# Substitutions in an antibody Fv against ribosomal protein eL31

The target was large ribosomal subunit protein eL31 from unclassified Candidatus Bathyarchaeota.

Target sequence: MSGEETSEERVITINLKRIWEYSGRVRAPKAVRFVREQAARHLKTNPENVKIDEELNRYIWSRGLKHPPRKVRVKAERTEEDMYVLKLAG

Starting Fv, with its heavy and light chains each numbered sequentially: VH: EVQLVQSGAEVKKPGASVKVSCKASGYTIDYSRLHWVRQAPGQGLEWIGGIIPYPGITKYRQKFQGRVTMTADTSTSTVYMELSSLRSEDTAVYYCARAGDGDDDDDPVFGFDVWGQGTLVTVSS VL: DVQVTQSPSSLSASVGDRVTITCRSSQSVDPLSGYNFLSWYLHKPGKAPQLLIYEISNRASGVPDRFSGSGSGTDFTLTISSLQPEDFATYYCMQDYAMTATFGQGTKVEIK

Structure prediction before any mutation:
Amino acid sequence: MSGEETSEERVITINLKRIWEYSGRVRAPKAVRFVREQAARHLKTNPENVKIDEELNRYIWSRGLKHPPRKVRVKAERTEEDMYVLKLAG
Amino acid sequence: EVQLVQSGAEVKKPGASVKVSCKASGYTIDYSRLHWVRQAPGQGLEWIGGIIPYPGITKYRQKFQGRVTMTADTSTSTVYMELSSLRSEDTAVYYCARAGDGDDDDDPVFGFDVWGQGTLVTVSS
Amino acid sequence: DVQVTQSPSSLSASVGDRVTITCRSSQSVDPLSGYNFLSWYLHKPGKAPQLLIYEISNRASGVPDRFSGSGSGTDFTLTISSLQPEDFATYYCMQDYAMTATFGQGTKVEIK
Repeated sequence: MSGEETSEERVITINLKRIWEYSGRVRAPKAVRFVREQAARHLKTNPENVKIDEELNRYIWSRGLKHPPRKVRVKAERTEEDMYVLKLAG
Repeated sequence: EVQLVQSGAEVKKPGASVKVSCKASGYTIDYSRLHWVRQAPGQGLEWIGGIIPYPGITKYRQKFQGRVTMTADTSTSTVYMELSSLRSEDTAVYYCARAGDGDDDDDPVFGFDVWGQGTLVTVSS
Repeated sequence: DVQVTQSPSSLSASVGDRVTITCRSSQSVDPLSGYNFLSWYLHKPGKAPQLLIYEISNRASGVPDRFSGSGSGTDFTLTISSLQPEDFATYYCMQDYAMTATFGQGTKVEIK
């Protein structure tokens, strides 16, 4: 009896520079979507399997619609096979 | 001209609730950050919490978590703060304030640039 | 939680004096955001607080140039180069990160 798998947290730094190419009126929502898409690529899963936790969403929106952070560090926690929750990594 | 106009003074008994309104004019509140700050007699400014009406993001100072609720009605351009289980130390002037991010792509001000006139809430037995 | 401490808690000064108030944060926060979220406010009894300085050193609209802000990291300063009669008030610094705002305890500037 052996071989217990443990969830592995992965820390990903996501550069949001591309989001600043959009009009300010769409930046925060685009930033949230982009974070999900970039994390999904790093985790080798589909974006629909990646969820943003409340604290991370609040951080991205914390300066309003037009001024998302330039970079964000997230940690991905595996919740199920191919499913992840992204949290703000400090 | 951007303005925030608050509801009038309130007198409450301990254990009651109070709901203070903050009506905005001169800008659209939907995506703007709005905060509540109070000052009790003889004390400094104390942040209570903030709201972004759309998509409905709130953050509260930990000591108020569970007693405060912030909501918005974008159709009337009004934000509300409700504080429950009032005690005498909640006696204060309550302010709403906009955290500046402007209405256009040139949003240079990130401080609390517009303040309501304040609402005195008195809690007495 | 971020703690913000002002010094001094109060001071006495005369019209024309140079006044310096310091603000110290318990830690620098949010280095990845690209924003510096320290601001200064003036508050007189019976009036709403007034924004003086945002993002460390930018004067808000209508604020006289005798007010200036400086600092970096965890240490910040508000300077009034020549105190005027209308400047006797309580001054607050505030740090805002991730929708969490923290005010200093205030510095009361009184007439000598």

All structures and shifts in binding described here came from computation, not from measurement.

## Candidate 1

The first candidate combined D to Q at heavy position 101 with D to Y at heavy position 107, both in CDR-H3. Heavy D101 had grazed target R63, G64, L65 and H67, and heavy D107 only H67.

The pair was predicted to bind more weakly than the start. No reliable pose emerged, but removing negative charge near such a basic patch may have hurt.

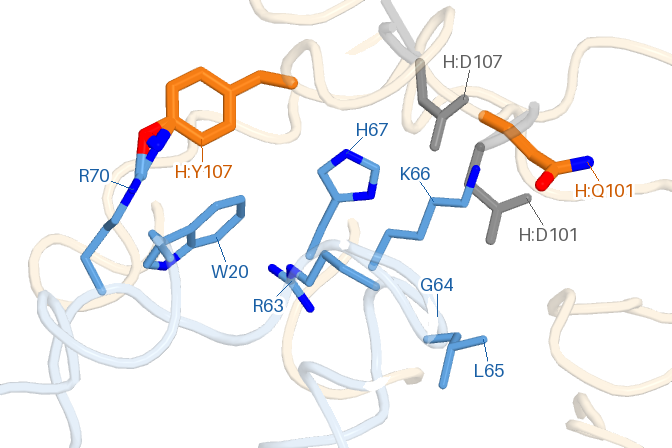
Heavy D to Q at 101 and D to Y at 107 near target R63 through H67, with old side chains gray, new ones orange and target residues blue. These views use one predicted model apiece and draw its polar contacts as dashes; a bond that most other predictions lack is treated as absent in the text.

## Candidate 2

Also in CDR-H3 came F to P at heavy position 110 and G to D at heavy position 111. The phenylalanine had rested against target H67, while the glycine had no lasting contact.

Predicted binding was essentially unchanged, so the start remained the running best. Heavy D111 formed a salt bridge with target R63, as did heavy D105 with target R27. However, the proline left H67, and light D30 and Y35 lost packing, so gains and losses plausibly cancelled.

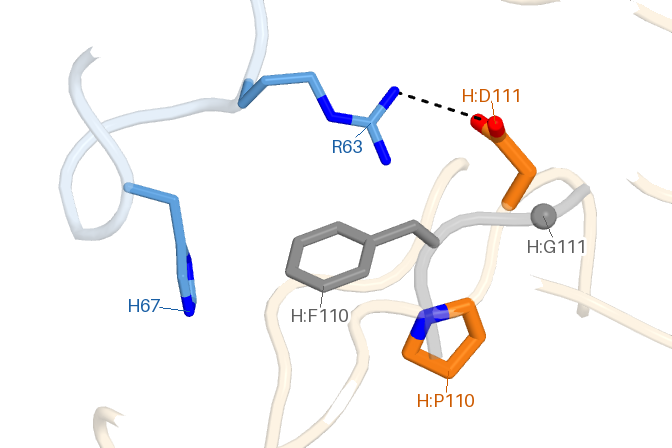
Heavy F to P at 110 and G to D at 111, with target R63 and H67.

## Candidate 3

The lone substitution was D to S at light position 96, in CDR-L3. The aspartate had held target R63 through a salt bridge, packing and a backbone hydrogen bond.

This was computed to be unfavorable. The complex could not be modelled with confidence, but serine cannot supply the charge, which was the likely cost.

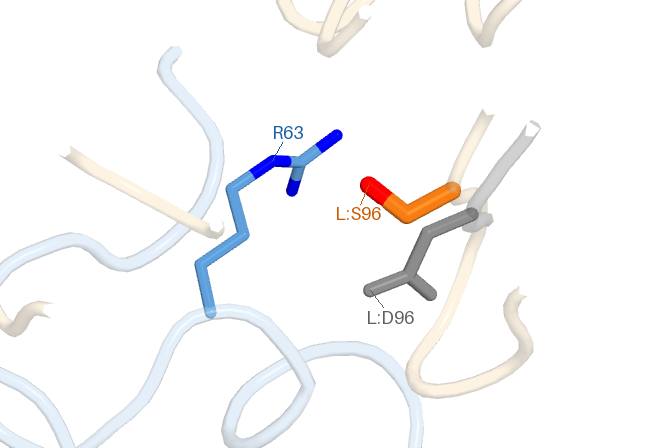
Light D to S at 96 beside target R63.

## Candidate 4

D to E at light position 96 came with L to F at light position 32, in CDR-L1. The aspartate had paired with target R63, while the leucine lay against target K71 and R73, hydrogen bonding backbone to backbone with K71.

The candidate was predicted to bind more weakly, and its placement was uncertain. Charge was preserved, so the extra size of either side chain may have been responsible.

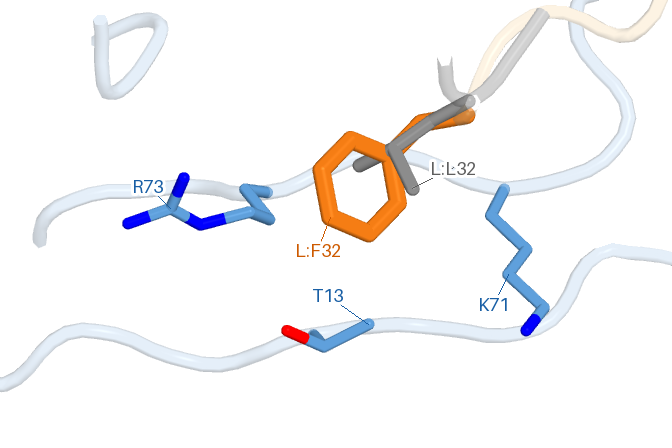
Light L to F at 32, with target T13, K71 and R73.

## Candidate 5

This candidate paired P to L at heavy position 55, in CDR-H2, with D to Y at heavy position 107. The proline had sat against target W61, and the aspartate had brushed target H67.

The combination was computed to be unfavorable and gave no dependable structure. Leucine may have loosened the loop beside W61, although the tyrosine, shared with candidate 1, was equally suspect.

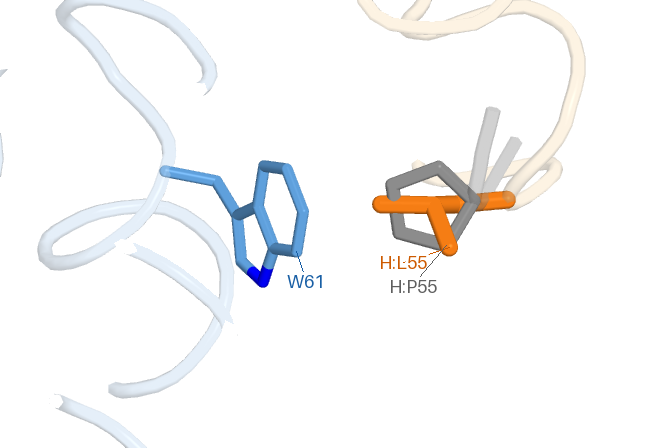
Heavy P to L at 55 next to target W61.

## Candidate 6

Next was S to N at light position 33, in CDR-L1. The serine's backbone had hydrogen bonded to that of target R70.

This candidate was predicted to bind far more tightly and became the running best. Light N33 hydrogen bonded to target Y59 and the backbone of R70 and K71, and nestled against P69. Light D30 gained a salt bridge to target R63, and light L32 and Y97 reached target V72 and Y59, respectively, though light L32 and D96 lost their backbone bonds. The amide apparently had the reach and the donor and acceptor groups to suit this loop.

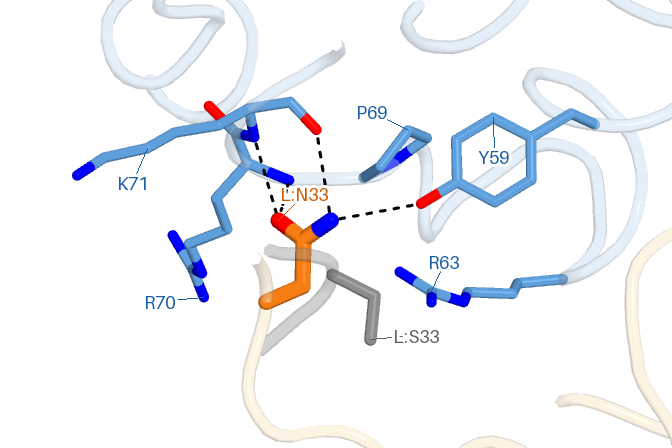
Light S to N at 33 among target Y59, R63, P69, R70 and K71.

## Candidate 7

D to E at heavy position 103 and N to Q at light position 33 each added a methylene. The aspartate's backbone had bonded to target K66, and the asparagine had engaged target Y59 and P69 through K71.

Relative to the running best, the pair was predicted to bind more weakly. Heavy E103 kept its bond, whereas light Q33 made no stable contact, suggesting that glutamine was too long for the site.

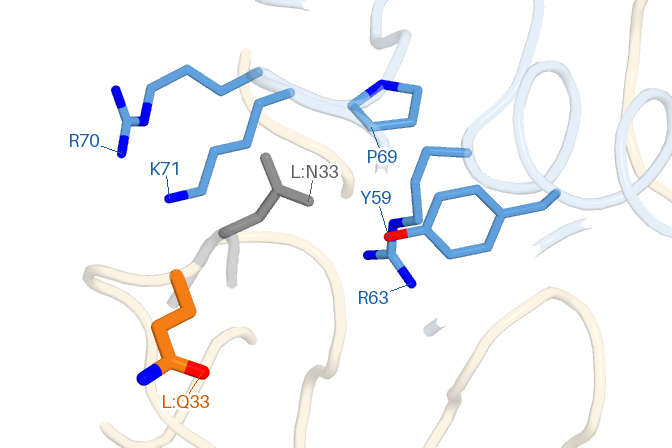
Light N to Q at 33, with target Y59, P69, R70 and K71.

## Candidate 8

CDR-L1 received D to I at light position 30 and Y to P at light position 35. The aspartate had hydrogen bonded to target Y59 and paired with R63, while the tyrosine lay along R63 and bonded to target R70.

Together they were computed to be strongly unfavorable, with no trustworthy pose. Both removed polar groups, and proline may also have distorted the loop carrying light N33.

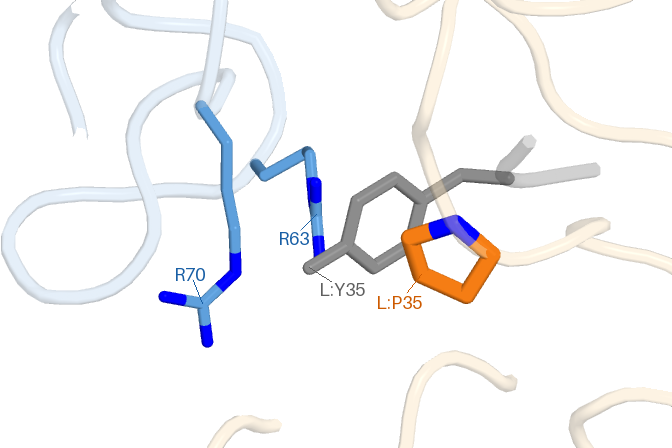
Light Y to P at 35, with target R63 and R70.

## Candidate 9

A to F at heavy position 99, in CDR-H3, accompanied F to T at light position 37, in CDR-L1. The alanine had no persistent contact, and light F37 had leaned on target R63.

The result was predicted to bind more tightly, and both substitutions joined the running best. Heavy F99 only skimmed target S62, and light T37 only skimmed R63. Meanwhile heavy P108 settled against target H67, heavy F110 met R63, and heavy R33 moved its packing from target R63 and G64 to S62. Redistributing bulk may have reseated CDR-H3, though this candidate did not separate the two contributions.

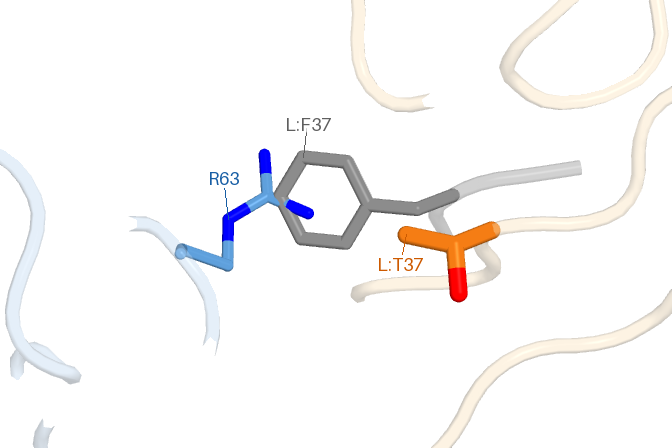
Light F to T at 37 beside target R63.

## Candidate 10

N to D at light position 33 exchanged an amide for a similarly sized carboxylate. The asparagine had touched target P69 and bonded to Y59 and the backbone of R70 and K71.

The exchange was computed to be unfavorable. Light D33 kept P69 and R70 and gained a salt bridge to target R63, but lost the Y59 and K71 bonds. A hydrogen bond donor seemed more valuable here than a charge.

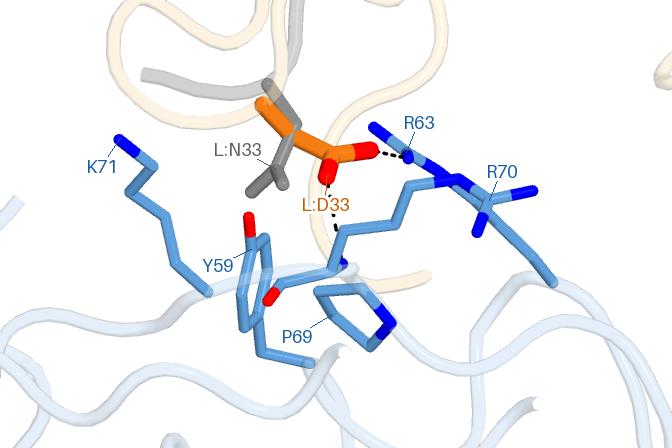
Light N to D at 33 among target Y59, R63, P69, R70 and K71.

## Candidate 11

R to Y at heavy position 33, in CDR-H1, was combined with Y to E at light position 35. The arginine had contacted target S62 and bonded to its backbone, and light Y35 had lain against target R63 and P69.

This Fv was predicted to bind much more weakly and could not be placed reliably. Lost aromatic packing on the light side or an awkward ring on the heavy side could have explained it.

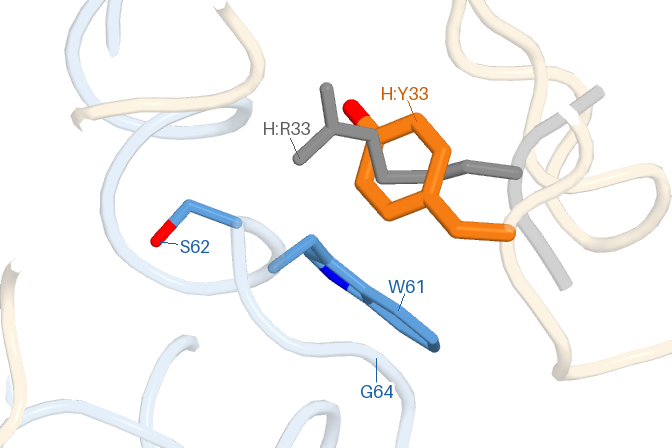
Heavy R to Y at 33, with target W61, S62 and G64.

## Candidate 12

The substitutions were L to T at heavy position 34, in CDR-H1, and Y to K at heavy position 54, in CDR-H2. The leucine had no regular target contact, and the tyrosine only a glancing one with target W61.

The pair was computed to be favorable and was carried forward in the running best. Neither new residue steadily touched the target, so the contacts did not explain the gain.

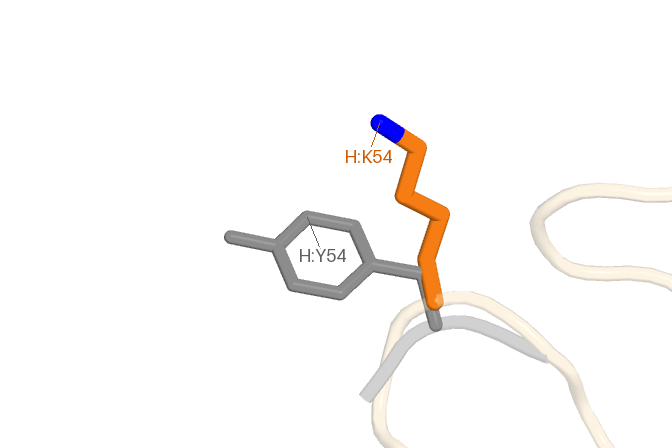
Heavy Y to K at 54, with no target residue near enough to draw.

## Candidate 13

R to N at heavy position 33 replaced the arginine that had pressed against target S62 and bonded to its backbone.

The candidate was predicted to bind more weakly. Asparagine kept the hydrogen bond but not the packing. Light-chain contacts also rearranged, with light Y35 reaching target Y59 and light T37 losing a hydrogen bond to target R63. Arginine's long side chain may have helped seat the Fv.

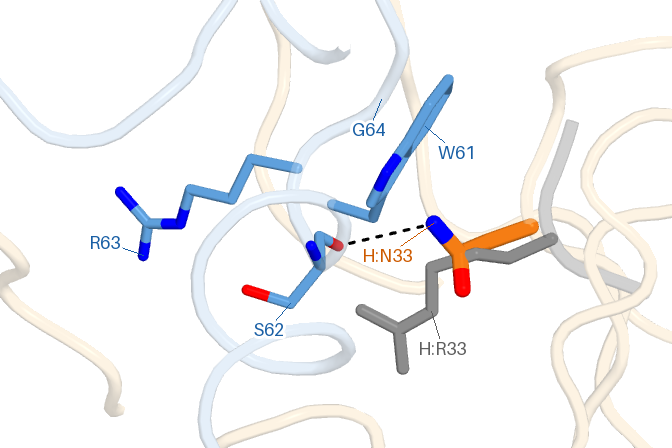
Heavy R to N at 33 alongside target W61 through G64.

## Candidate 14

P to F at heavy position 55 came with G to Q at heavy position 102, in CDR-H3. The proline had contacted target W61, and the glycine had grazed target K66 and H67.

These substitutions were computed to be highly unfavorable, leaving the binding mode unresolved. Proline and glycine both shape loops, so either replacement could have altered the backbone or crowded the interface.

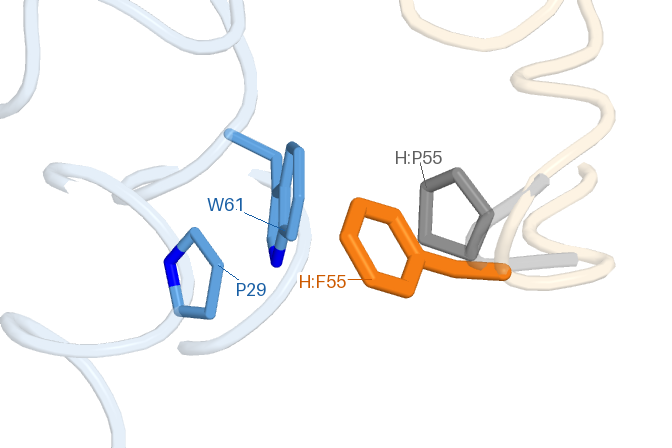
Heavy P to F at 55, overlaid on the earlier design's pose, with target P29 and W61.

## Candidate 15

The light chain took Y to H at position 35 and A to R at position 98, the latter in CDR-L3. The tyrosine had rested on target R63 and P69, and the alanine on target Y59.

This version was predicted to bind far more weakly. Light H35 still contacted target Y59, R63, P68 and P69, and light R98 reached target L88. However, light D30 let go of Y59, and light L32 of target K71. The new contacts apparently did not make up for a disturbed CDR-L1 or added positive charge.

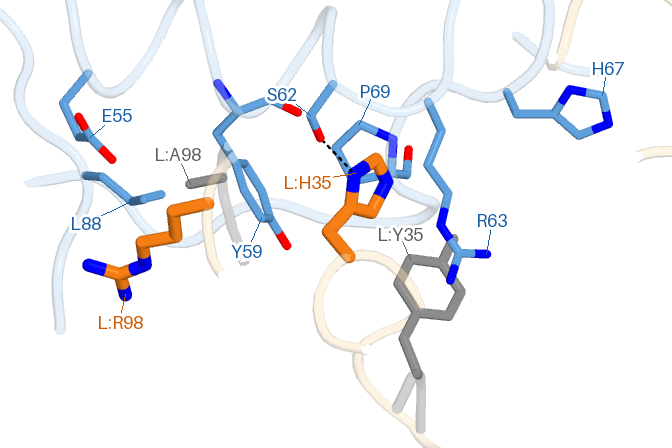
Light Y to H at 35 and A to R at 98 near target Y59, R63, P69 and L88, with the old binder overlaid on the new pose.

## Candidate 16

F to H at heavy position 99 changed a residue that had only brushed target S62.

The substitution was computed to be strongly unfavorable. Histidine made no lasting contact, the pose shifted, heavy P108 lost target H67, and heavy F110 lost both R63 and H67. Much of the rearrangement in candidate 9 was thus reversed, suggesting that the hydrophobic ring had braced CDR-H3.

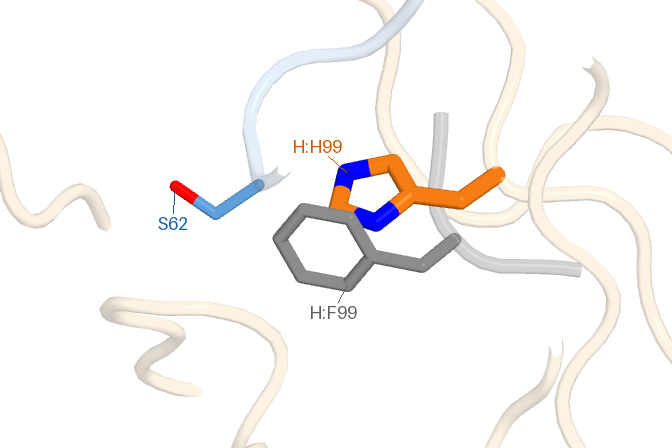
Heavy F to H at 99 near target S62.

## Candidate 17

I to K at heavy position 57, in CDR-H2, was paired with A to G at light position 98. The isoleucine had lain against target W61, and the alanine against target Y59.

The pair was predicted to bind much more weakly, and no convincing complex resulted. Both substitutions probably reduced nonpolar packing on these aromatics, and lysine may also have been repelled by target R58.

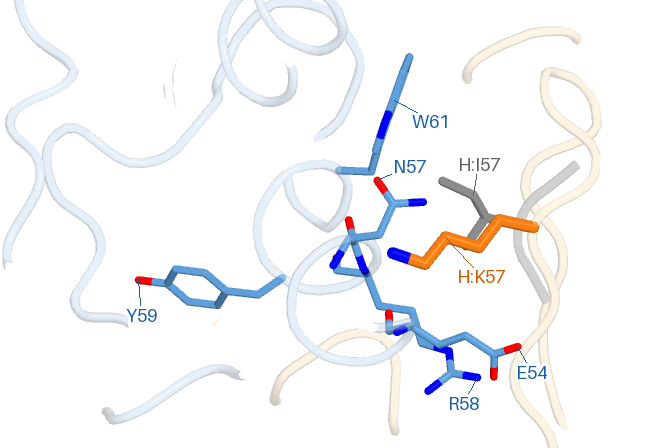
Heavy I to K at 57, overlaid on the earlier design's pose, with target R58, Y59 and W61.

## The overall best and what the predictions favored

Candidate 12 was the overall best and was predicted to bind far more tightly than the start. Its light chain carried S to N at position 33 and F to T at position 37. Its heavy chain carried L to T at position 34, Y to K at position 54 and A to F at position 99.

Final sequence: VH: EVQLVQSGAEVKKPGASVKVSCKASGYTIDYSRTHWVRQAPGQGLEWIGGIIPKPGITKYRQKFQGRVTMTADTSTSTVYMELSSLRSEDTAVYYCARFGDGDDDDDPVFGFDVWGQGTLVTVSS VL: DVQVTQSPSSLSASVGDRVTITCRSSQSVDPLNGYNTLSWYLHKPGKAPQLLIYEISNRASGVPDRFSGSGSGTDFTLTISSLQPEDFATYYCMQDYAMTATFGQGTKVEIK

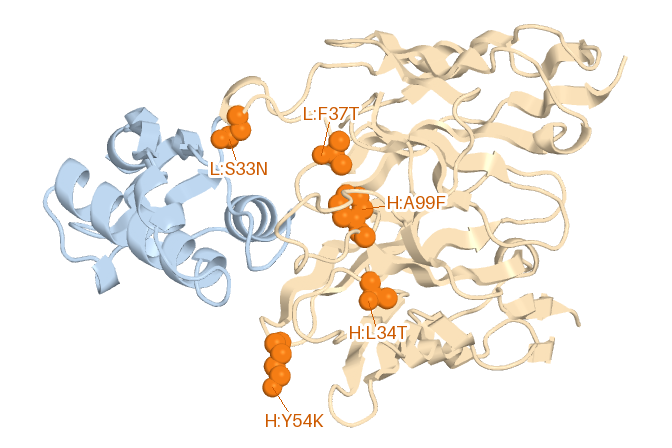
The whole final complex, with the target pale blue, the binder pale orange and side chains differing from the start as orange spheres.

The predictions most clearly favored a short, neutral amide at light position 33, bonding to target Y59 and the backbone of R70 and K71. They also preferred phenylalanine to histidine at heavy position 99, probably to support heavy P108 and F110 against target H67 and R63, and arginine at heavy position 33 against target S62.

In the confidently modelled final complex, target W61 was covered by the largely nonpolar side chains of heavy Y31, I52, P55 and I57, while target Y59 met light D30, Y97 and A98. Target R63 drew aromatic packing from light Y35, a hydrogen bond from light T37 and a salt bridge from light E55.

The predictions disfavored lengthening or charging light N33 and, in the starting design, removing the acid at light position 96. Every candidate replacing heavy P55, heavy I57, light Y35 or light A98 also fared worse, though those substitutions only came in pairs. A new salt bridge to target R63 was not enough when it came at the expense of existing packing or hydrogen bonds.